Biochemist: A tyrosine sits on a strand in the middle of this site, on a PPC domain-containing protein from Spiroplasma. The binder is a nanobody, numbered sequentially along its chain.

The target sequence is MEIKERSNRILLIMNSGENIKAILNDVVFQYGIIEATIYGFGYCKEIEWGTLEKEDPIFYKKNFLKKTAIISSFNGSITDRNIHVHMSGIGTNNFIFSGHFISAISGENFSVTLDILKTE

The starting nanobody is QVQLQESGGGSVQPGGSLTLSCAASGYTSSIAVMGWFRQAPGKENEGVAAIRVGNGATTYADSVKGRFTISRDNAKDTVYLRMNSLKPEDTAIYYCASDRDNFLAFSDFAYWGQGTQVTVSS

Here is the predicted structure of the unmutated complex.
């Protein structure tokens, strides 16, 4: 993984085969990130996500895909050091999926920008 | 790789109180959310209360808000469900569950206890 830092922004350029959720957690810890916006895109080899099943209370159903997919959006935030991301993607045969991001393994050209909200 | 053990179930009259506890063991450093689910006879399993380990934030089903309180003892890897003003509709098997995803909501949690019976009847 390559990390590029510019002021309040961190760009993460992941190698193929890396654990995206673990990397994000490690970066939040290493950089002491309390609050940020997250945006990214690229390919994944595996992805786990949640879809809304019930709303009172919120209940999400976990879904898993163990195939290459294009991640078209990867949008979220860090609040109180907690990562919360929603994503959308397209797999083979126009399989479209979207929901709450749980975990993924990076594929080709997966990058994430963290835009850190500093109080100073 | 996480084991969960419930205790504190039993029978109580309407209006009574019970406190359930759940002790976690094994790879407890992986736990991000712990919570309680219940299944009444002939009904689907439903989320009751959950707590995020990292910051103690909580969420509740509307049917139990104001009557039930979830709390956690970090030193013991234990969560509690204090149930007050119990109603016959609260009769169910109560399951402790935990998950690695830190989103504070109900889902198909990764690890489950064996369940403990709570019965509310006169």
């Amino acid at each position: 993984m390559e990390i590029k830092e510019r002021s309040n922004r961190i760009l993460l350029i992941m190698n193929s085969g890396e654990n995206i959720k673990a990397i994000l957690n490690d970066v939040v810890f290493q950089y002491g990130i309390i609050e940020a916006t997250i945006y990214g895109f690229g390919y994944c080899k595996e992805i786990e996500w949640g879809t809304l099943e019930k709303e009172d209370p919120i209940f999400y159903k976990k879904n898993f895909l163990k195939k290459t997919a294009i991640i078209s959006s990867f949008n979220g935030s860090i609040t109180d050091r907690n990562i919360h991301v929603h994503m959308s993607g397209i797999g083979t045969n126009n399989f479209i999926f979207s929901g709450h991001f749980i975990s993924a393994i990076s594929g080709e050209n997966f990058s994430v920008t963290l835009d850190i909200l500093k109080t100073e | 790789q996480v084991q969960l053990q419930e205790s504190g179930g039993g029978s109580v009259q309407p209006g009574g109180s019970l406190t359930l506890s759940c002790a976690a063991s094994g790879y407890t450093s992986s736990i991000a959310v712990m919570g309680w689910f219940r299944q009444a006879p002939g009904k689907e399993n439903e989320g009751v209360a959950a707590i995020r380990v990292g910051n103690g934030a909580t969420t509740y089903a509307d049917s139990v808000k104001g009557r039930f309180t979830i709390s956690r003892d970090n030193a013991k890897d234990t969560v509690y469900l204090r149930m007050n003003s119990l109603k016959p509709e609260d009769t169910a098997i109560y399951y402790c569950a935990s998950d690695r995803d830190n989103f504070l909501a109900f889902s198909d949690f990764a690890y489950w206890g064996q369940g403990t019976q709570v019965t509310v009847s006169s």

How do they meet?

Structural biologist: All the structures and effects here are computational predictions, with no binding measurements behind them. That tyrosine is the target's Tyr60. The nanobody's CDR3 loop surrounds it and pairs backbone to backbone with target Ile58 and Tyr60. CDR2 reaches target Asp80 and Asn82, while framework Glu44 forms a salt bridge with target Lys54. Every mutation is in the nanobody and is judged against the baseline, the best design so far.

Biochemist: What does Ser107Thr do in CDR3?

Structural biologist: The modelled interface improves. Serine packs against target Tyr60. Threonine keeps that contact, hydrogen-bonds to the Tyr60 backbone and also touches target Lys62. Its extra methyl group and preference for extended backbones probably suit a position beside a strand. This becomes the baseline.

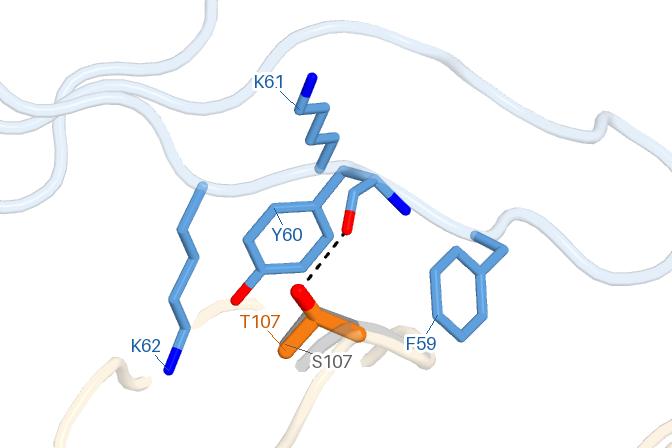
Ser107Thr beside target Tyr60 and Lys62, with the old side chain gray, the new one orange and target residues blue. The close-ups each come from a single predicted structure, whose polar contacts are dashed; some don't hold up in repeat predictions, and the text doesn't count them.

Biochemist: And Thr107Trp at the same position?

Structural biologist: It is predicted to be very damaging, and the nanobody has no reliable placement on the target. Tryptophan lacks threonine's hydroxyl and is probably too bulky to lie against target Tyr60 and Lys62. Thr107 stays.

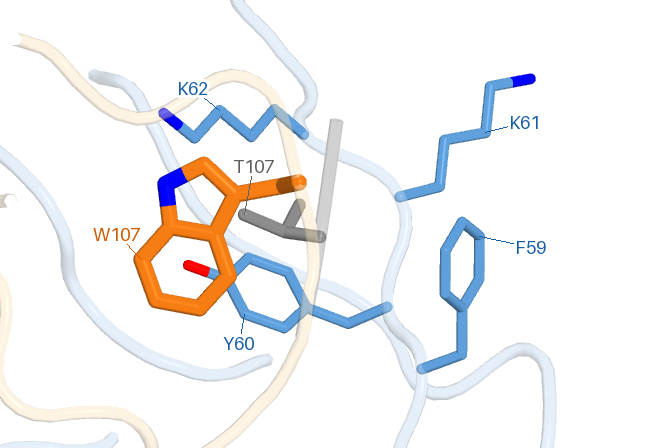
Thr107Trp with target Phe59, Tyr60, Lys61 and Lys62.

Biochemist: What about Asn55Asp in CDR2, with Thr107Ser and Asp108Ser in CDR3?

Structural biologist: The modelled interaction gets much weaker. Asn55 hydrogen-bonds to target Asp80, whereas aspartate puts like charges together. Ser107 loses the bond to the target's Tyr60 backbone and the packing on Lys62, although Ser108 preserves a backbone bond to that lysine. Repulsion and lost contacts could both contribute, and the baseline stands.

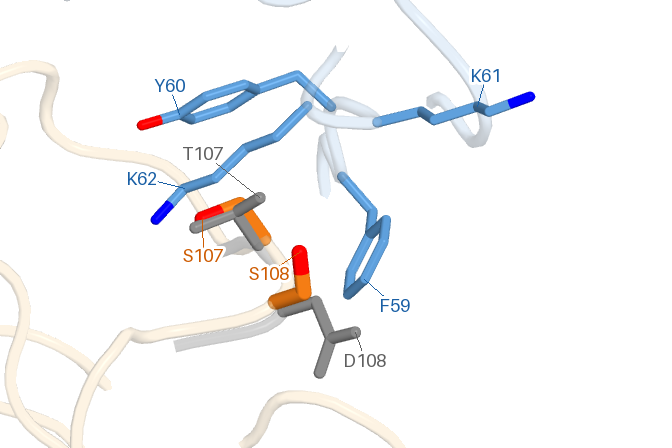
Thr107Ser and Asp108Ser near target Phe59, Tyr60 and Lys62.

Biochemist: How does Asp101Asn fare with Phe109His, both in CDR3?

Structural biologist: The pair is expected to reduce affinity sharply, so neither is kept. Asp101 forms a salt bridge with target Lys21, hydrogen-bonds to target Tyr60 and His100, and packs against target His100 and Ile102. Phe109 has no consistent target contact. The mutant's position is uncertain. Losing the charge is a plausible cause, but replacing Phe109 might also disturb the loop.

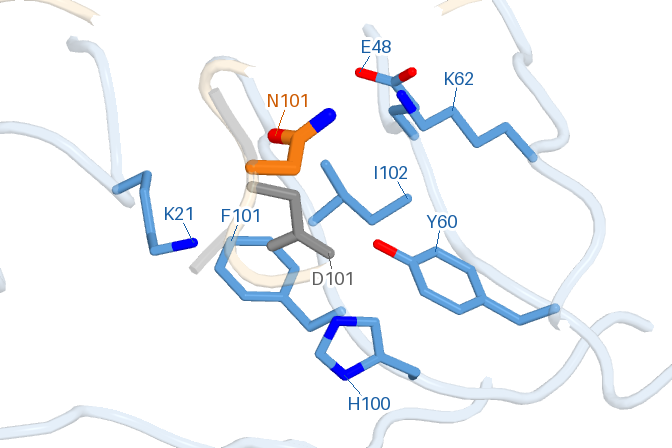
Asp101Asn overlaid on the baseline pose, with target Lys21, Tyr60, His100 and Ile102.

Biochemist: What happens with Phe106Lys in CDR3?

Structural biologist: The modelled interface deteriorates severely, leaving no trustworthy pose. Phe106 rests on target Pro57 and Phe59 while its backbone pairs with Ile58 and Tyr60. A flexible, charged lysine is probably a poor substitute for a ring on that nonpolar patch. The baseline keeps phenylalanine.

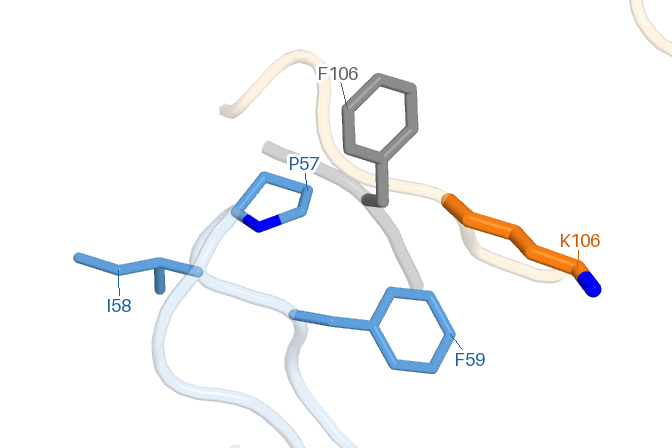
Phe106Lys against target Pro57, Ile58 and Phe59.

Biochemist: And Asn102Asp with Thr107Ser, both in CDR3?

Structural biologist: Together they are predicted to diminish binding. In the baseline, Asn102 hydrogen-bonds to the backbone of target Ile83; aspartate instead forms a salt bridge with target Lys21. Ser107 again gives up threonine's extra contacts, and nanobody Ala105 loses its packing on target Ile58. The new bridge apparently cannot offset these losses, and both mutations are dropped.

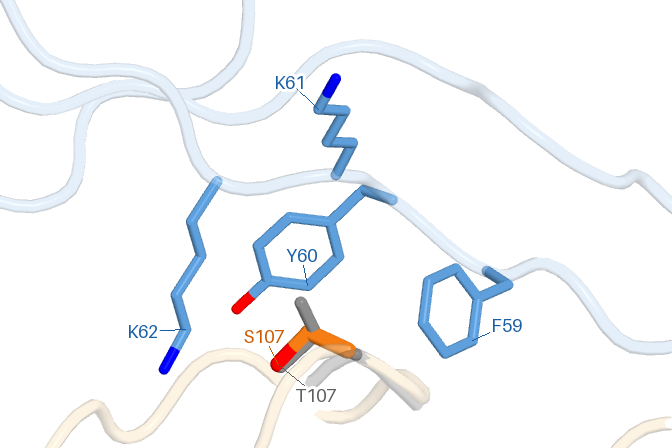
Thr107Ser next to target Tyr60 and Lys62.

Biochemist: What comes of Asn102Gly, Phe103Trp and Phe106Trp together in CDR3?

Structural biologist: This design is expected to enhance affinity, and it becomes the baseline. Trp103 retains phenylalanine's packing on target Tyr60, His84 and His100 and extends to Ile58. Trp106 keeps the same ring contacts and backbone pairing as Phe106. Gly102 gives up the bond to target Ile83 and only grazes Asn82.

Elsewhere, nanobody Asn55 gains a bond to the backbone of target Asp80, while nanobody Ala61 and Ala105 lose contact with target Pro57 and Ile58, respectively. Larger rings may cover the surface better, with glycine letting the loop adjust, but the contributions cannot be separated.

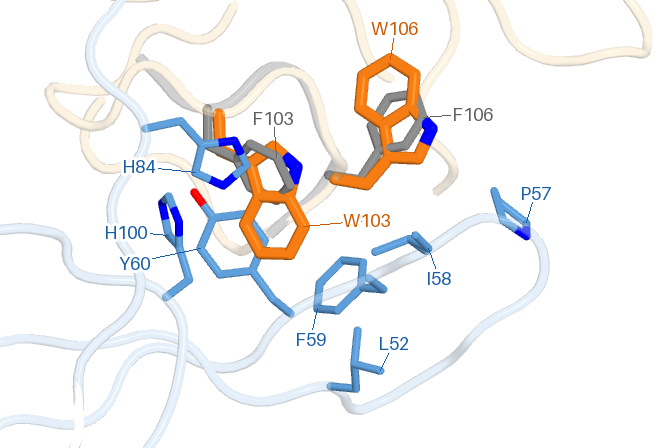
Phe103Trp and Phe106Trp among target Pro57, Ile58, Phe59, Tyr60, His84 and His100.

Biochemist: How about Arg52Leu in CDR2, plus Trp106Ile and Asp108Met in CDR3?

Structural biologist: The modelled interaction gets far weaker, with no dependable arrangement of the partners. Leucine cannot reproduce Arg52's hydrogen bond to target Asn82, and isoleucine offers no ring to target Pro57 and Phe59. Methionine replaces a residue whose backbone bonds to target Lys62. Any of these could matter, and none is adopted.

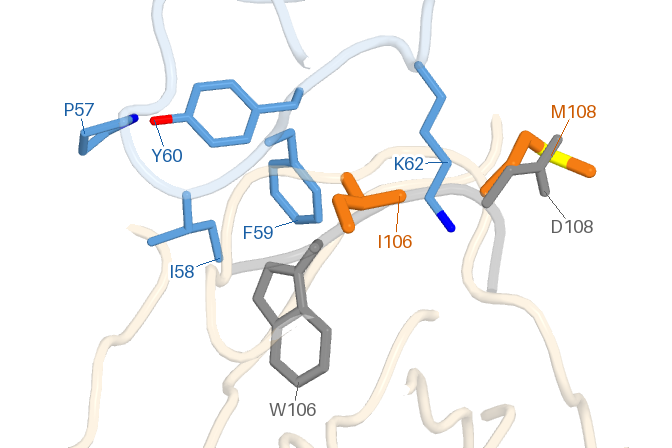
Trp106Ile and Asp108Met near target Pro57, Phe59 and Lys62.

Biochemist: What if Trp106Phe and Thr107Ser restore those starting residues?

Structural biologist: That is predicted to diminish binding greatly. Phe106 touches the same target residues as tryptophan, but Ser107 loses the Tyr60 backbone bond and Lys62 packing. Nanobody Asn55 also stops packing on target Asp80 and shifts its bond away from that residue's backbone. The earlier serine comparison implicates position 107, though the smaller ring may contribute too. Trp106 and Thr107 remain.

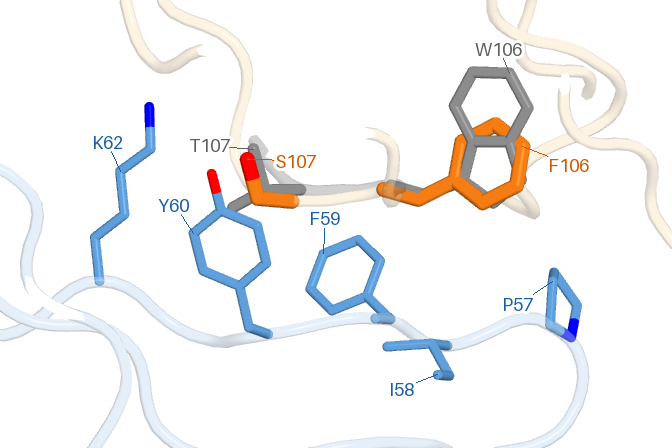
Trp106Phe and Thr107Ser alongside target Pro57, Phe59, Tyr60 and Lys62.

Biochemist: What does Asp108Phe do alone?

Structural biologist: The modelled interface deteriorates badly, and the complex cannot be placed with confidence. Asp108 bonds to target Lys62 through the backbone, which phenylalanine could do in principle, so the contacts don't explain this. Perhaps a rigid, nonpolar ring disturbs the loop. Aspartate stays.

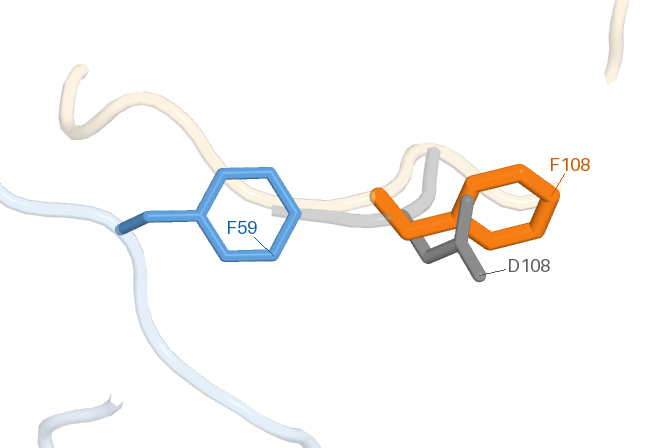
Asp108Phe superimposed on the baseline pose, near target Phe59.

Biochemist: And Arg100His in the nanobody's CDR3?

Structural biologist: It is expected to reduce affinity. Arginine has no persistent target contact, and histidine gains a hydrogen bond to target Glu48. However, nanobody Trp103 loses its packing on target Ile58, which may outweigh the gain. The baseline is unchanged.

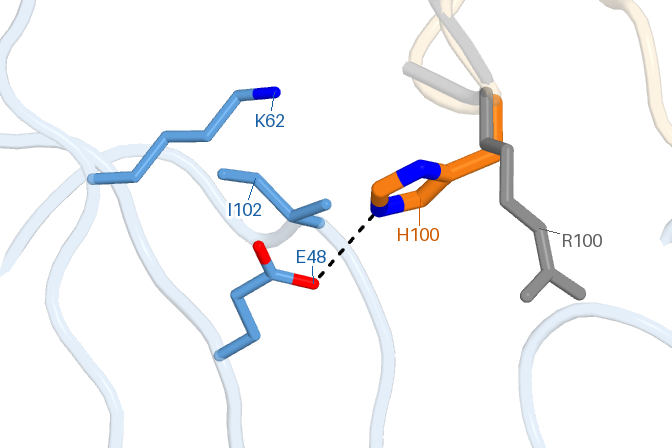
Arg100His with target Glu48, Lys62 and Ile102.

Biochemist: What about Asp99Asn, just beside it?

Structural biologist: The prediction is a steep fall in affinity, without a credible binding pose. Asp99 forms a salt bridge with target Lys62. Asparagine is nearly the same size but neutral, which suggests that the charge itself matters. Asp99 is retained.

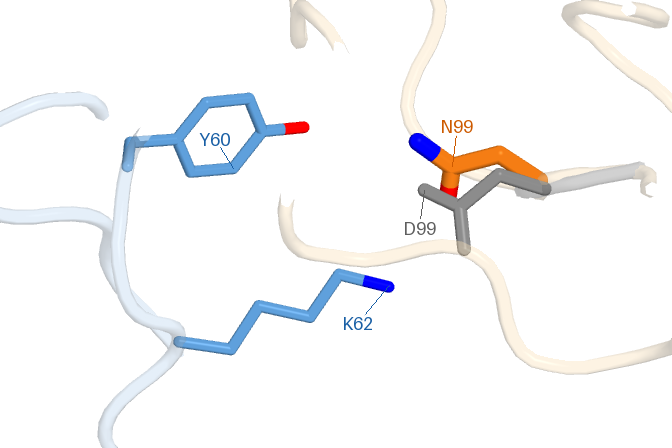
Asp99Asn placed on the baseline pose, beside target Tyr60 and Lys62.

Biochemist: How does Asp108Arg compare?

Structural biologist: It is predicted to be tolerated, with essentially no change. Arginine preserves the backbone bond to target Lys62 despite reversing the charge. Unlike position 99, this one apparently needs no acid, although the phenylalanine result shows that not every side chain suits it. Without a gain, Asp108 stays.

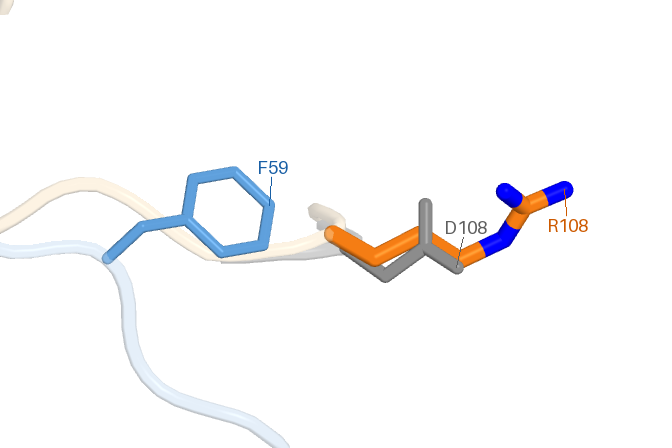
Asp108Arg near target Phe59.

Biochemist: What about Arg100His combined with Ala110Asp in CDR3?

Structural biologist: The modelled interaction gets stronger, giving a new baseline with both mutations. The nanobody's His100 hydrogen-bonds to target Glu48 and now also packs on target Lys62. Ala110 only brushes that lysine, whereas Asp110 forms a salt bridge with it. Since histidine alone is unfavorable, adding aspartate turns the result around, probably through that bridge. Whether Asp110 would help without histidine is unknown.

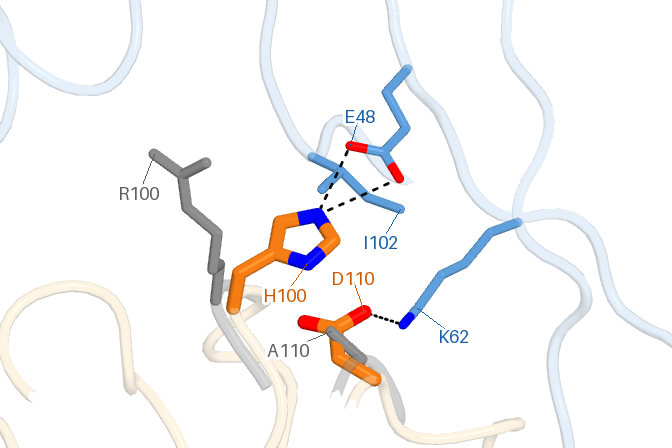
Arg100His and Ala110Asp around target Glu48, Lys62 and Ile102.

Biochemist: What do Gly102Leu, Asp108Phe and Phe109Trp do in CDR3?

Structural biologist: They are predicted to be highly damaging, and no convincing complex emerges. In the baseline, Gly102 lightly touches target Asn82, Phe109 grazes target Lys62, and Asp108 makes its backbone bond to that lysine. All the replacements add bulk, but Asp108Phe is already strongly unfavorable alone, so the others cannot be judged. None is carried forward.

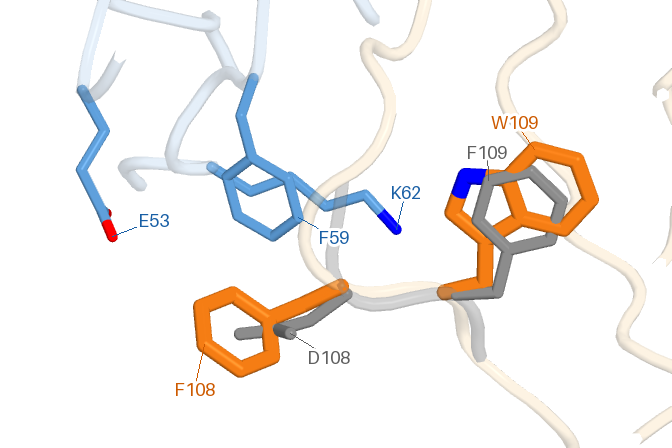
Asp108Phe and Phe109Trp laid onto the baseline pose, with target Glu53, Phe59 and Lys62.

Biochemist: And Gly102Lys by itself?

Structural biologist: Predicted binding diminishes drastically, and the pose becomes uncertain. Glycine's faint contact with target Asn82 does little to explain that. Asparagine and aspartate both fit here in earlier designs, so glycine is not the only option. Lysine may be too long, or be repelled by target Lys21. Gly102 stays.

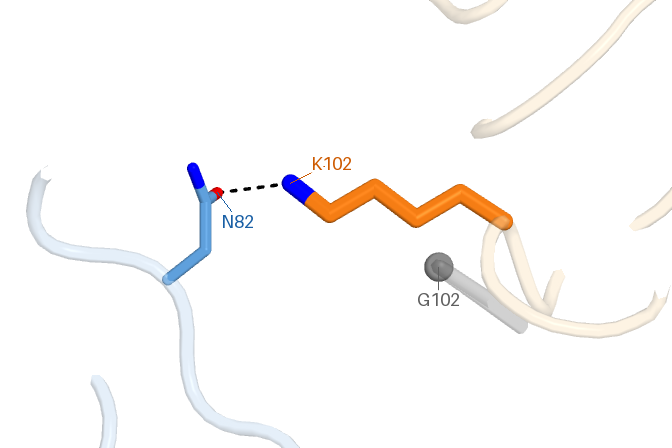
Gly102Lys beside target Asn82.

Biochemist: How does the combination of Trp106Phe, Thr107Ser and Asp110Ala fare?

Structural biologist: The modelled interface deteriorates substantially. Phe106 keeps tryptophan's partners, but Ser107 sheds threonine's extra contacts and Ala110 loses the bridge to target Lys62. In CDR2, Arg52 loses its bond to target Asn82, and Asn55 its backbone bond and packing with target Asp80. Framework Asp62 also approaches the like-charged target Asp56. Nanobody Asp101 regains a bridge to target Lys21, apparently too little to compensate. The baseline holds.

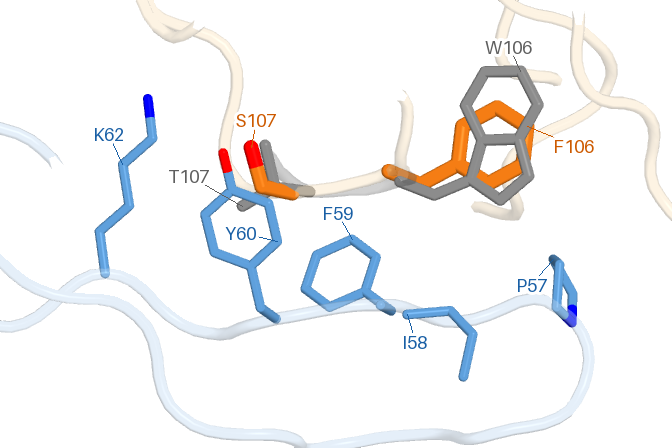
Trp106Phe and Thr107Ser with target Pro57, Ile58, Phe59, Tyr60 and Lys62.

Biochemist: What about Arg52Tyr in CDR2, with Ala105Leu and Asp110Ser in CDR3?

Structural biologist: These are expected to reduce affinity heavily, and the prediction offers no reliable pose. Tyrosine replaces the arginine bonded to target Asn82, leucine may crowd target Tyr60 where alanine fits, and serine cannot form a salt bridge with target Lys62. Their separate effects are unresolved, and the design is set aside.

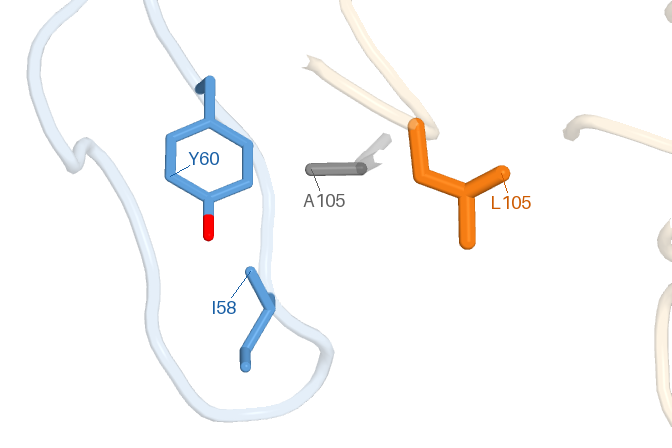
Ala105Leu next to target Ile58 and Tyr60.

Biochemist: Which design is best overall?

Structural biologist: It carries Arg100His, Asn102Gly, Phe103Trp, Phe106Trp, Ser107Thr and Ala110Asp, all in CDR3. Its modelled interface is confidently placed and greatly improved over the start.

Its sequence is QVQLQESGGGSVQPGGSLTLSCAASGYTSSIAVMGWFRQAPGKENEGVAAIRVGNGATTYADSVKGRFTISRDNAKDTVYLRMNSLKPEDTAIYYCASDHDGWLAWTDFDYWGQGTQVTVSS

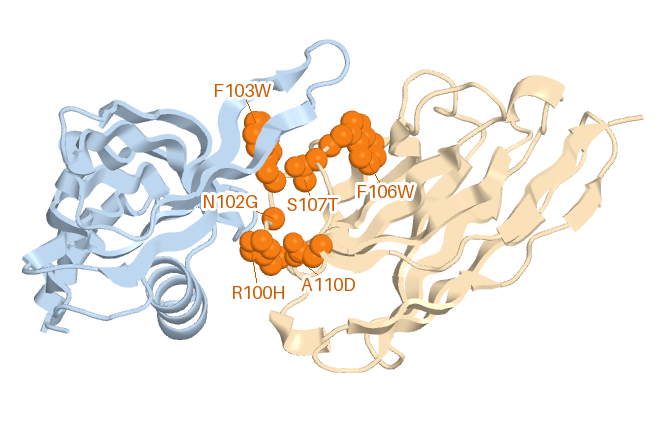
The final complex, with the target pale blue, the nanobody pale orange and side chains that differ from the start as orange spheres.

Biochemist: So what does this target want from a binder?

Structural biologist: The predictions favor a CDR3 that pairs with the backbone at target Ile58 and Tyr60 and covers the nearby surface with aromatic rings. Nanobody Trp103 lies against target Ile58, Tyr60, His84 and His100, and Trp106 against Pro57 and Phe59, though neither tryptophan's benefit is isolated. Position 107 does best with threonine, compact and able to hydrogen-bond.

They also favor acids at nanobody positions 99 and 110, facing target Lys62, with histidine at 100 only in the company of Asp110. Nanobody Asp101, Ala105, Arg52 and Asn55 look worth preserving, although the evidence comes from combined mutations. Position 108 works through the backbone and accepts aspartate or arginine.

The predictions argue against neutralizing Asp99, lysine at 102 or 106, tryptophan at 107 and phenylalanine at 108, and probably against an acid facing target Asp80. A new hydrogen bond or salt bridge looks most useful when the surrounding packing survives with it.